# Mutations in a minibinder against a PemK/MazF family toxin

The target is a type II toxin-antitoxin system PemK/MazF family toxin from Actinomycetes.

Target sequence: MRRGEVWTLGDGRDVLIVSLDGLEQAYSALLAIVLHPAGRYPDTAMSVVLDEPLPRTAVAVNLQQLRTTRFDDAKPVGTVDPAVMERVDQALRAVLDL

Starting binder sequence: SSLEEVIREAAEKLKEVLSPRQAKVAEEAAAVGSAELILEMLDFFRERLERKGIDPDELMRRLREAKREYEREAQ

A model of the two together, with the target as the first chain:
Amino acid sequence: MRRGEVWTLGDGRDVLIVSLDGLEQAYSALLAIVLHPAGRYPDTAMSVVLDEPLPRTAVAVNLQQLRTTRFDDAKPVGTVDPAVMERVDQALRAVLDL
Amino acid sequence: SSLEEVIREAAEKLKEVLSPRQAKVAEEAAAVGSAELILEMLDFFRERLERKGIDPDELMRRLREAKREYEREAQ
Repeated sequence: MRRGEVWTLGDGRDVLIVSLDGLEQAYSALLAIVLHPAGRYPDTAMSVVLDEPLPRTAVAVNLQQLRTTRFDDAKPVGTVDPAVMERVDQALRAVLDL
Repeated sequence: SSLEEVIREAAEKLKEVLSPRQAKVAEEAAAVGSAELILEMLDFFRERLERKGIDPDELMRRLREAKREYEREAQ
């Protein structure tokens, strides 16, 4: 599990990992954004449209801490491009005031 | 429309508890007319709203009802 990866959890939700690599080993937890289907949200400072690996929208306020056990029955989907991840970082900074 | 009015009201309540940077995000969400983004922000900042005596559940309920009415009128 690494930053920028999209996983489908056992309950069917898609999540985008945004925490630093290695956090899950140190704390048995990571930070992820729960993704929405494409087309439900406009493209704004806090909502980033992903085309790959899935047609989804990352809404930065859907940031959650997930225990690593949530990934026991999860499936990897793919990785978001670094340029798109930079936009996700900026959205997180905007909603978190960082 | 009634939806636009509730969106703007909710955004103004959010701005009462947001920093200037966060307030610009709420302003943009209201400007594009996205009830969904405003609902997401009301839920995320729930505790701040509650500390200021603002009921986020009441605002979310009004926003969902205004959106349902808007959708009925569009049919």

All structures and changes in binding described here are computational predictions, not measurements.

## Gln22 to Phe

Binder Gln22, in helix 2, hydrogen-bonds to the backbone of target Val95 and rests against Asp97. With Phe in its place, predicted binding drops sharply, and no reliable bound structure emerges. Phe cannot make the hydrogen bond, a likely reason for the loss. The starting sequence remains the working design.

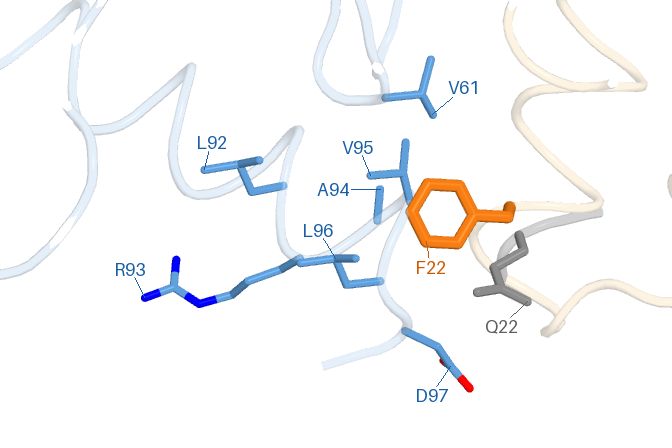
Gln22 to Phe overlaid on the earlier pose, with the old side chain gray, the new one orange and target residues, including Val95 and Asp97, blue. Throughout, dashed lines are the polar contacts of just the one model drawn; the description keeps to bonds found in a majority of the models.

## Val25 to Leu, Ser34 to Asn and Phe44 to Leu

Binder Val25 touches target Met46 and Ala94, loop residue Ser34 meets target Pro42, and Phe44 in helix 3 lies against target Val61 and Leu96. The three mutations make predicted binding much weaker. The binder's placement becomes uncertain, and the loss cannot be assigned to any one mutation.

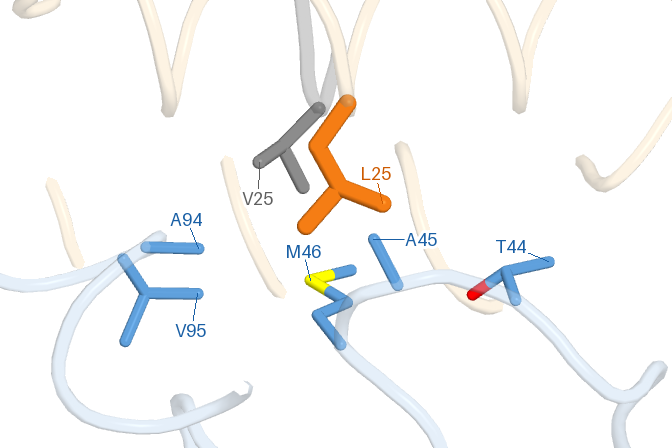
Val25 to Leu on the earlier pose, near target Met46 and Ala94.

## Leu37 to Phe

Binder Leu37, in helix 3, sits among target Tyr41, Pro42, Thr44, Met46 and Val59. With Phe in place, the target is predicted to be engaged far less well than by the working design. No dependable complex results, possibly because this pocket cannot accommodate a rigid aromatic ring.

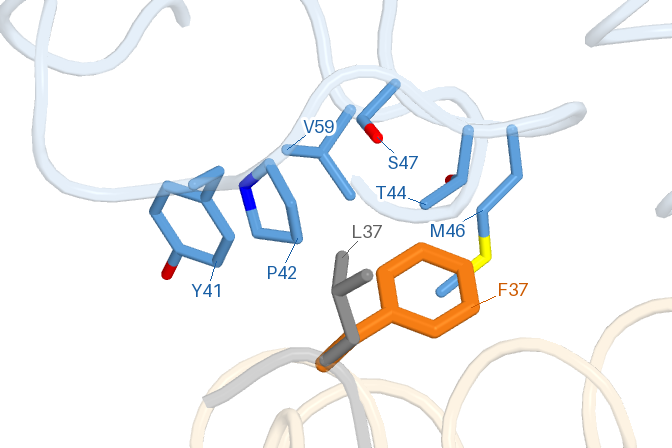
Leu37 to Phe on the earlier pose, among target Tyr41, Met46 and Val59.

## Val25 to Leu

Binder Val25, which reaches from helix 2 to target Met46 and Ala94, now changes alone. With Leu, the modelled association improves, and this variant becomes the working design.

Leu25 keeps both contacts and adds target Ala45 and Val95, so the longer side chain probably fills nonpolar space that Val leaves open. The earlier loss with Leu25 therefore likely stems from Asn34, Leu44 or the combination of mutations.

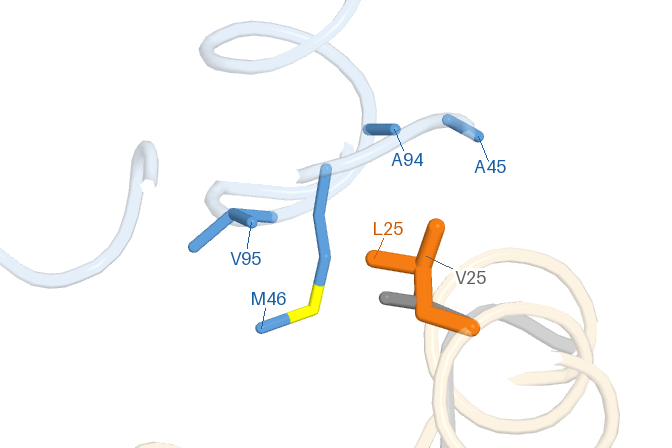
Val25 to Leu beside target Ala45, Met46, Ala94 and Val95.

## Leu25 to Phe, Leu37 to Phe and Glu40 to Asp

Both binder leucines touch target Met46 and its surroundings, while binder Glu40, in helix 3, hydrogen-bonds to target His36, Tyr41 and Asn62. The combination is strongly unfavorable for predicted binding and leaves the interface unresolved. Phe37, already costly alone, may be sufficient cause, so little can be inferred about the other mutations.

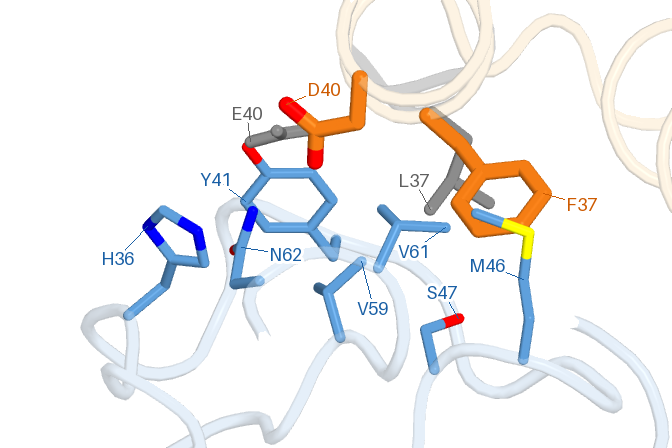
Leu37 to Phe and Glu40 to Asp on the earlier pose, near target His36, Tyr41 and Met46.

## Leu25 to Trp, Glu28 to Thr and Glu36 to Met

Binder Leu25 lies against target Met46 and Ala94. Binder Glu28 touches target Thr44 and hydrogen-bonds to the Ala45 backbone, and binder Glu36 leans on target Tyr41. Per the model, binding after these mutations moves steeply downward. The new contacts are uncertain, but Trp may be too bulky and Thr too short to reach the backbone.

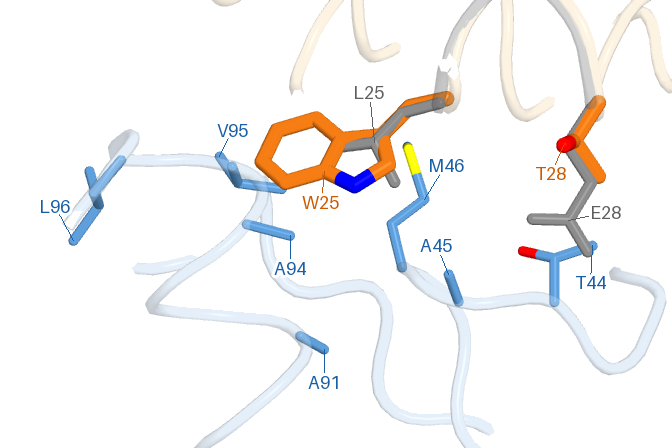
Leu25 to Trp and Glu28 to Thr on the earlier pose, near target Thr44, Ala45 and Met46.

## Arg51 to Ala

Binder Arg51, in helix 3, makes no persistent contact with the target. Given Ala there, predicted binding stays about level. Ala makes no lasting contact either, consistent with a position outside the interface. The working design keeps Arg51.

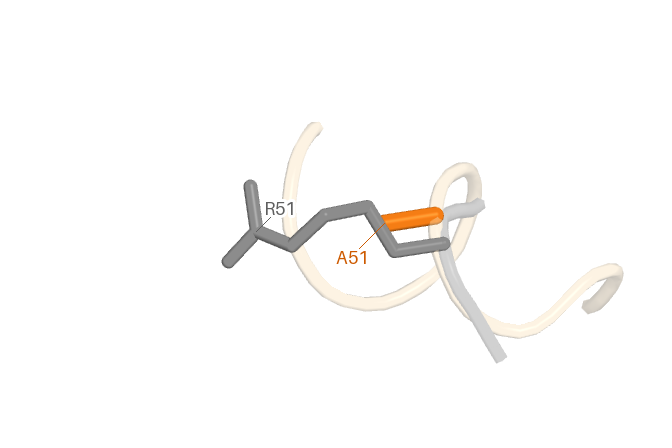
Arg51 to Ala, with no target residue close enough to be drawn.

## Arg21 to Met, Gln22 to Arg and Leu25 to Val

Binder Arg21 touches target Ala94 and hydrogen-bonds to the Leu98 backbone. Binder Gln22 bonds to the backbone of target Val95, a residue that binder Leu25 also touches. These mutations make computed binding far weaker, with no well-defined complex. Reverting to Val presumably gives up the packing gain, and the other changes may disrupt the backbone bonds.

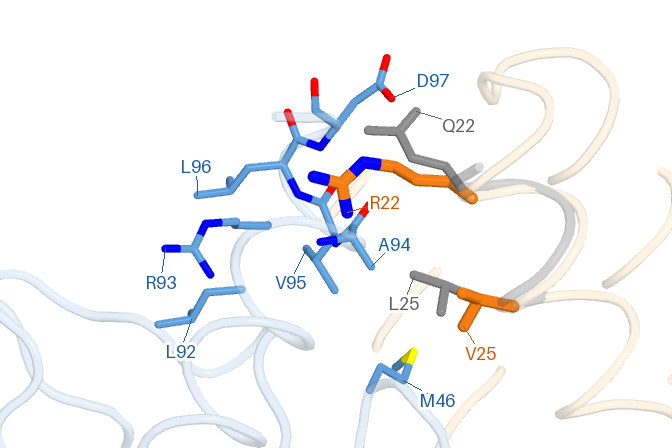
Gln22 to Arg and Leu25 to Val on the earlier pose, near target Met46, Val95 and Asp97.

## Glu36 to Met

Binder Glu36, early in helix 3, rests against target Tyr41. With Met in place, predicted engagement is much poorer than for the working design, and the binder cannot be placed reliably. The Tyr41 contact alone does not explain so large a loss, though a negative charge near target Arg40 may matter.

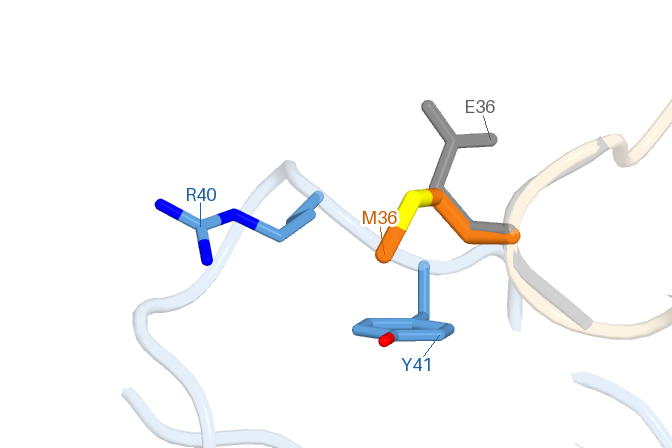
Glu36 to Met on the earlier pose, beside target Arg40 and Tyr41.

## Arg21 to His, Leu25 to Arg and Ser34 to Ala

Binder Arg21 bonds to the target Leu98 backbone, Leu25 covers the patch around target Met46, and Ser34 meets target Pro42. With these mutations, the modelled association deteriorates severely. No clear binding mode remains. Placing a charge on the nonpolar patch is a plausible cause, although the variant does not isolate it.

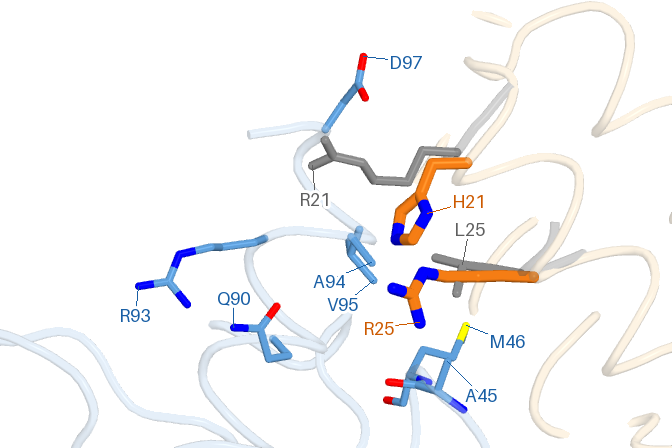
Leu25 to Arg and Arg21 to His on the earlier pose, near target Met46, Ala94 and Asp97.

## Phe44 to Val

In the working design, binder Phe44 contacts target Val61 and Val95. Mutation to Val is highly unfavorable for predicted binding and yields no trustworthy structure of the complex. Val is still hydrophobic, but probably too small to span the surface that the ring covers.

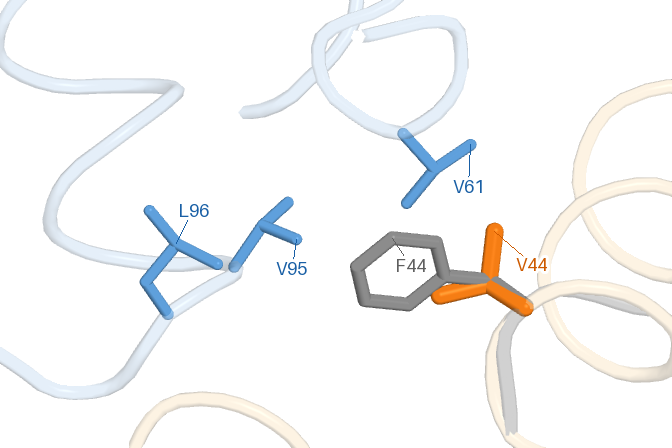
Phe44 to Val on the earlier pose, near target Val61, Val95 and Leu96.

## Leu37 to Ile

Binder Leu37, enclosed by target Tyr41, Pro42, Thr44, Met46 and Val59, changes to its isomer. Per the model, binding moves far below that of the working design.

Ile37 retains only target Tyr41 and Pro42, and binder Leu25 loses its contact with target Ala45. Branching closer to the backbone apparently keeps Ile from reaching into the pocket. Together with the Phe result, this suggests that shape matters here beyond hydrophobicity.

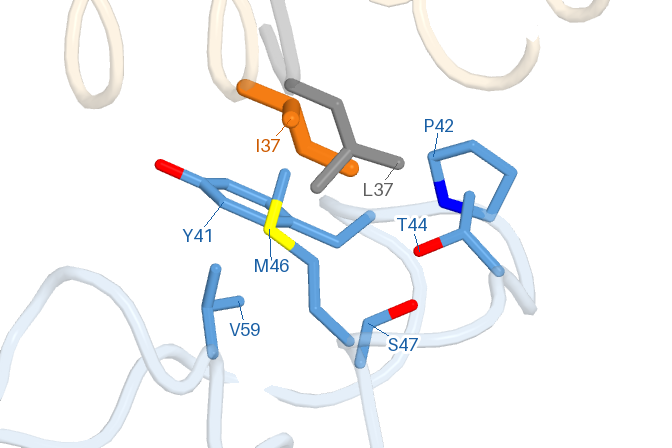
Leu37 to Ile among target Tyr41, Pro42, Thr44, Met46 and Val59.

## Ser34 to Asp, Glu36 to Lys and Phe44 to Leu

Binder Ser34 touches target Pro42, Glu36 touches target Tyr41, and Phe44 covers target Val61 and Val95. Given all three mutations, predicted binding drops steeply, leaving no settled orientation. Charge reversal near target Arg40 and removal of the aromatic ring could both contribute.

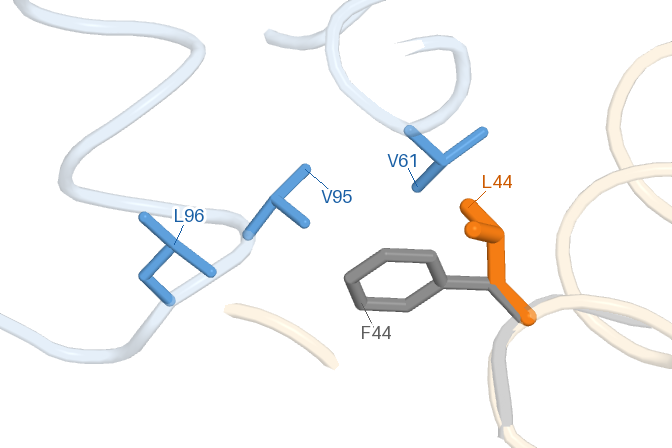
Phe44 to Leu on the earlier pose, near target Val61, Val95 and Leu96.

## Val32 to Ile, Ser34 to Asp and Glu40 to Tyr

Binder Val32 and Ser34 both contact target Pro42, and binder Glu40 bonds to target His36, Tyr41 and Asn62. The mutations make expected binding much weaker. Without a reliable structure the cause is unclear, but a bulky Tyr is unlikely to reproduce the hydrogen bonds of a carboxylate.

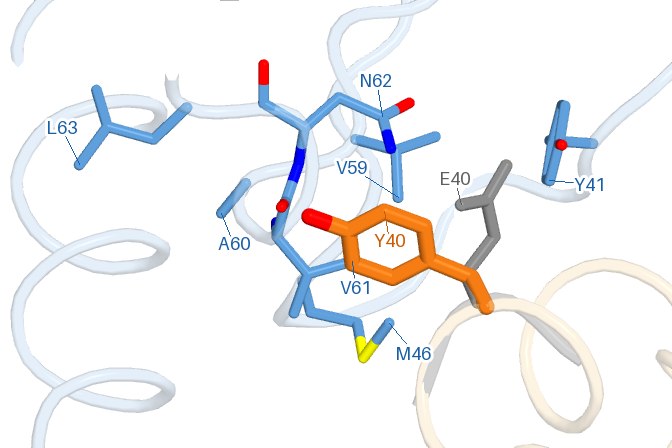
Glu40 to Tyr on the earlier pose, near target Tyr41, Val59 and Asn62.

## Gln22 to Ile, Glu36 to Tyr and Phe44 to Gln

Binder Gln22 bonds to the target Val95 backbone, Glu36 meets target Tyr41, and Phe44 lies on target Val61 and Val95. With the replacements in place, the target is predicted to be engaged far more weakly, and the geometry is uncertain. Each position has already proved sensitive alone, so the lost amide, charge and ring may all count.

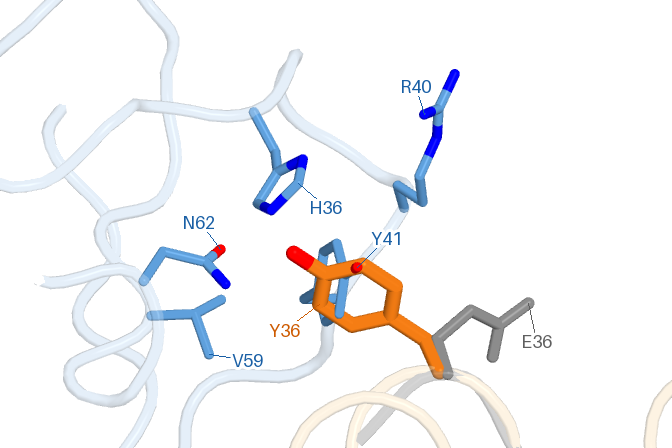
Glu36 to Tyr on the earlier pose, near target His36, Arg40 and Tyr41.

## Arg21 to Phe, Phe44 to His and Phe45 to Ala

Binder Arg21 contacts target Ala94 and Leu98, while binder Phe44 covers target Val61 and Val95. Its neighbor Phe45 only grazes target Val95. With these mutations, the computed association deteriorates greatly, and no convincing complex forms. Losing the Arg hydrogen bond while thinning the nonpolar face of helix 3 is a possible explanation.

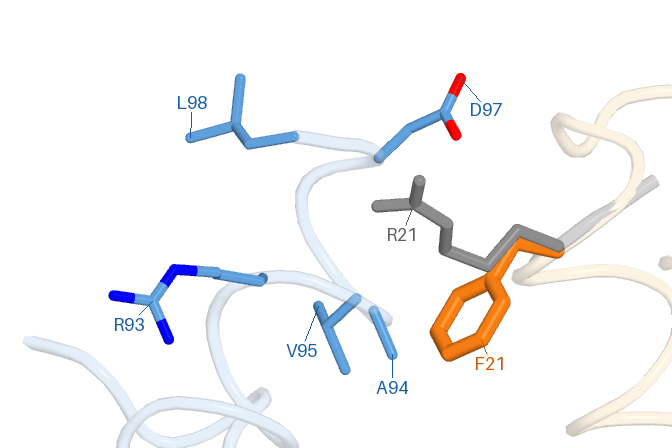
Arg21 to Phe on the earlier pose, near target Ala94, Asp97 and Leu98.

## Ala31 to Ser, Leu39 to Ile and Glu40 to Asp

Binder Ala31 in helix 2 and Leu39 in helix 3 have no consistent target contacts, whereas Glu40 hydrogen-bonds to target His36, Tyr41 and Asn62. The combination is favorable for predicted binding, and all three mutations join Leu25 in the working design.

Asp40 keeps the same partners, and Ser31 and Ile39 gain no steady ones, so the contacts do not explain the improvement. The shorter acid may hold its bonds with less flexibility, or the other mutations may adjust the helices, but none is tested alone.

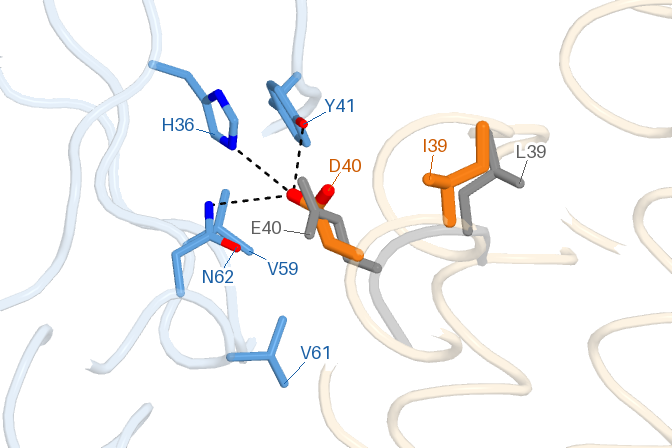
Glu40 to Asp and Leu39 to Ile, with target His36, Tyr41 and Asn62.

## Leu37 to Ala, Met41 to Ile and Phe44 to Tyr

Binder Leu37 fills the pocket beside target Met46, which binder Met41 also touches, and Phe44 contacts target Val61 and Val95. After these mutations, modelled binding moves sharply downward. The complex is poorly defined. Ala probably leaves the pocket largely empty, although the other changes may add to the loss.

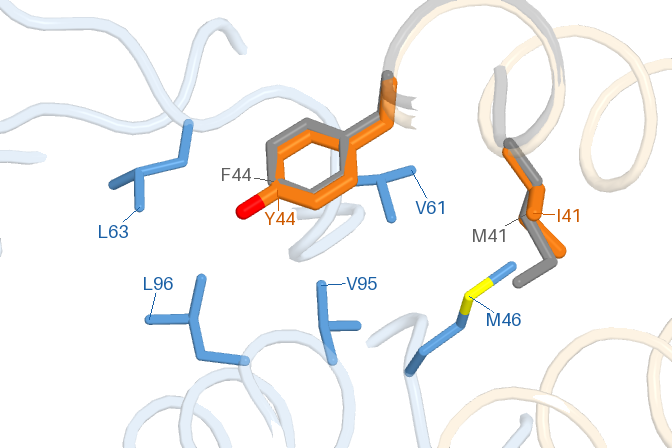
Phe44 to Tyr and Met41 to Ile on the earlier pose, near target Met46, Val61 and Val95.

## Val32 to Leu

Binder Val32, late in helix 2, rests on target Pro42. Given Leu there, predicted binding drops, and the working design keeps Val. Leu32 still touches the proline, so no lost contact accounts for the decline. The longer side chain may simply fit less neatly.

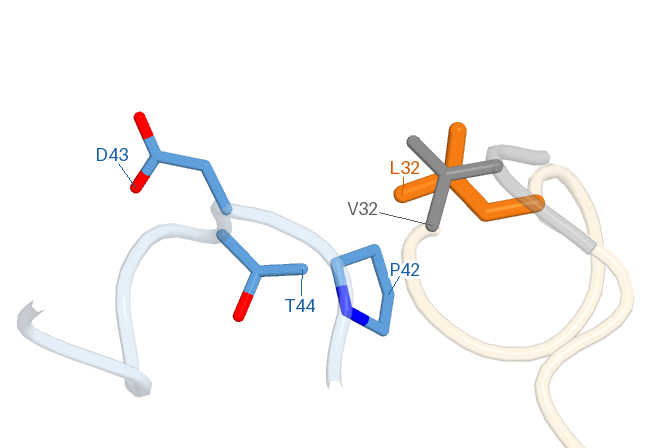
Val32 to Leu beside target Pro42, Asp43 and Thr44.

## The final design and what the target favors

The best design carries Val25 to Leu, Ala31 to Ser, Leu39 to Ile and Glu40 to Asp. It is predicted to bind far better than the starting binder, through a confidently modelled interface.

Final binder sequence: SSLEEVIREAAEKLKEVLSPRQAKLAEEAASVGSAELIIDMLDFFRERLERKGIDPDELMRRLREAKREYEREAQ

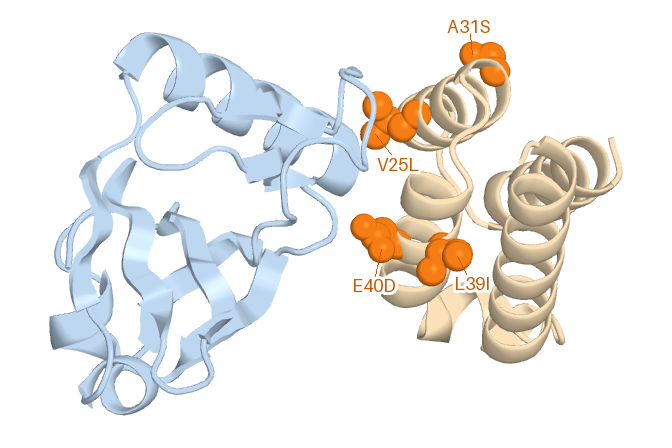
The final complex, with the target pale blue, the binder pale orange and side chains that differ from the start as orange spheres.

The predictions favor a closely fitted nonpolar core around target Met46, formed by binder Leu25, Leu37 and Met41. Leu is preferred over Val at position 25, where it also reaches target Val95, and over both Phe and Ile at position 37. Flanking this core, they favor binder Phe44 against target Val61 and Val95, and the compact binder Val32 against target Pro42.

The favored polar contacts lie around this core. Binder Gln22 hydrogen-bonds to the target Val95 backbone, and binder Glu36 forms a salt bridge with target Arg40 in the final model. An acid at binder position 40, Asp in the best design, bonds to target His36, Tyr41 and Asn62. That design also retains binder Ser19 and Arg21 against target Asp97, Glu28 against the target Ala45 backbone and Ser34 against target Pro42, though these, like binder Met41, are never varied alone.

The predictions argue against trading the binder's Gln22 or Glu36 for hydrophobic residues, shrinking Phe44, lengthening Val32 or reshaping Leu37, even to its isomer. Aromatic or charged residues at binder position 25 also appear best avoided, although that evidence comes only from combined mutations.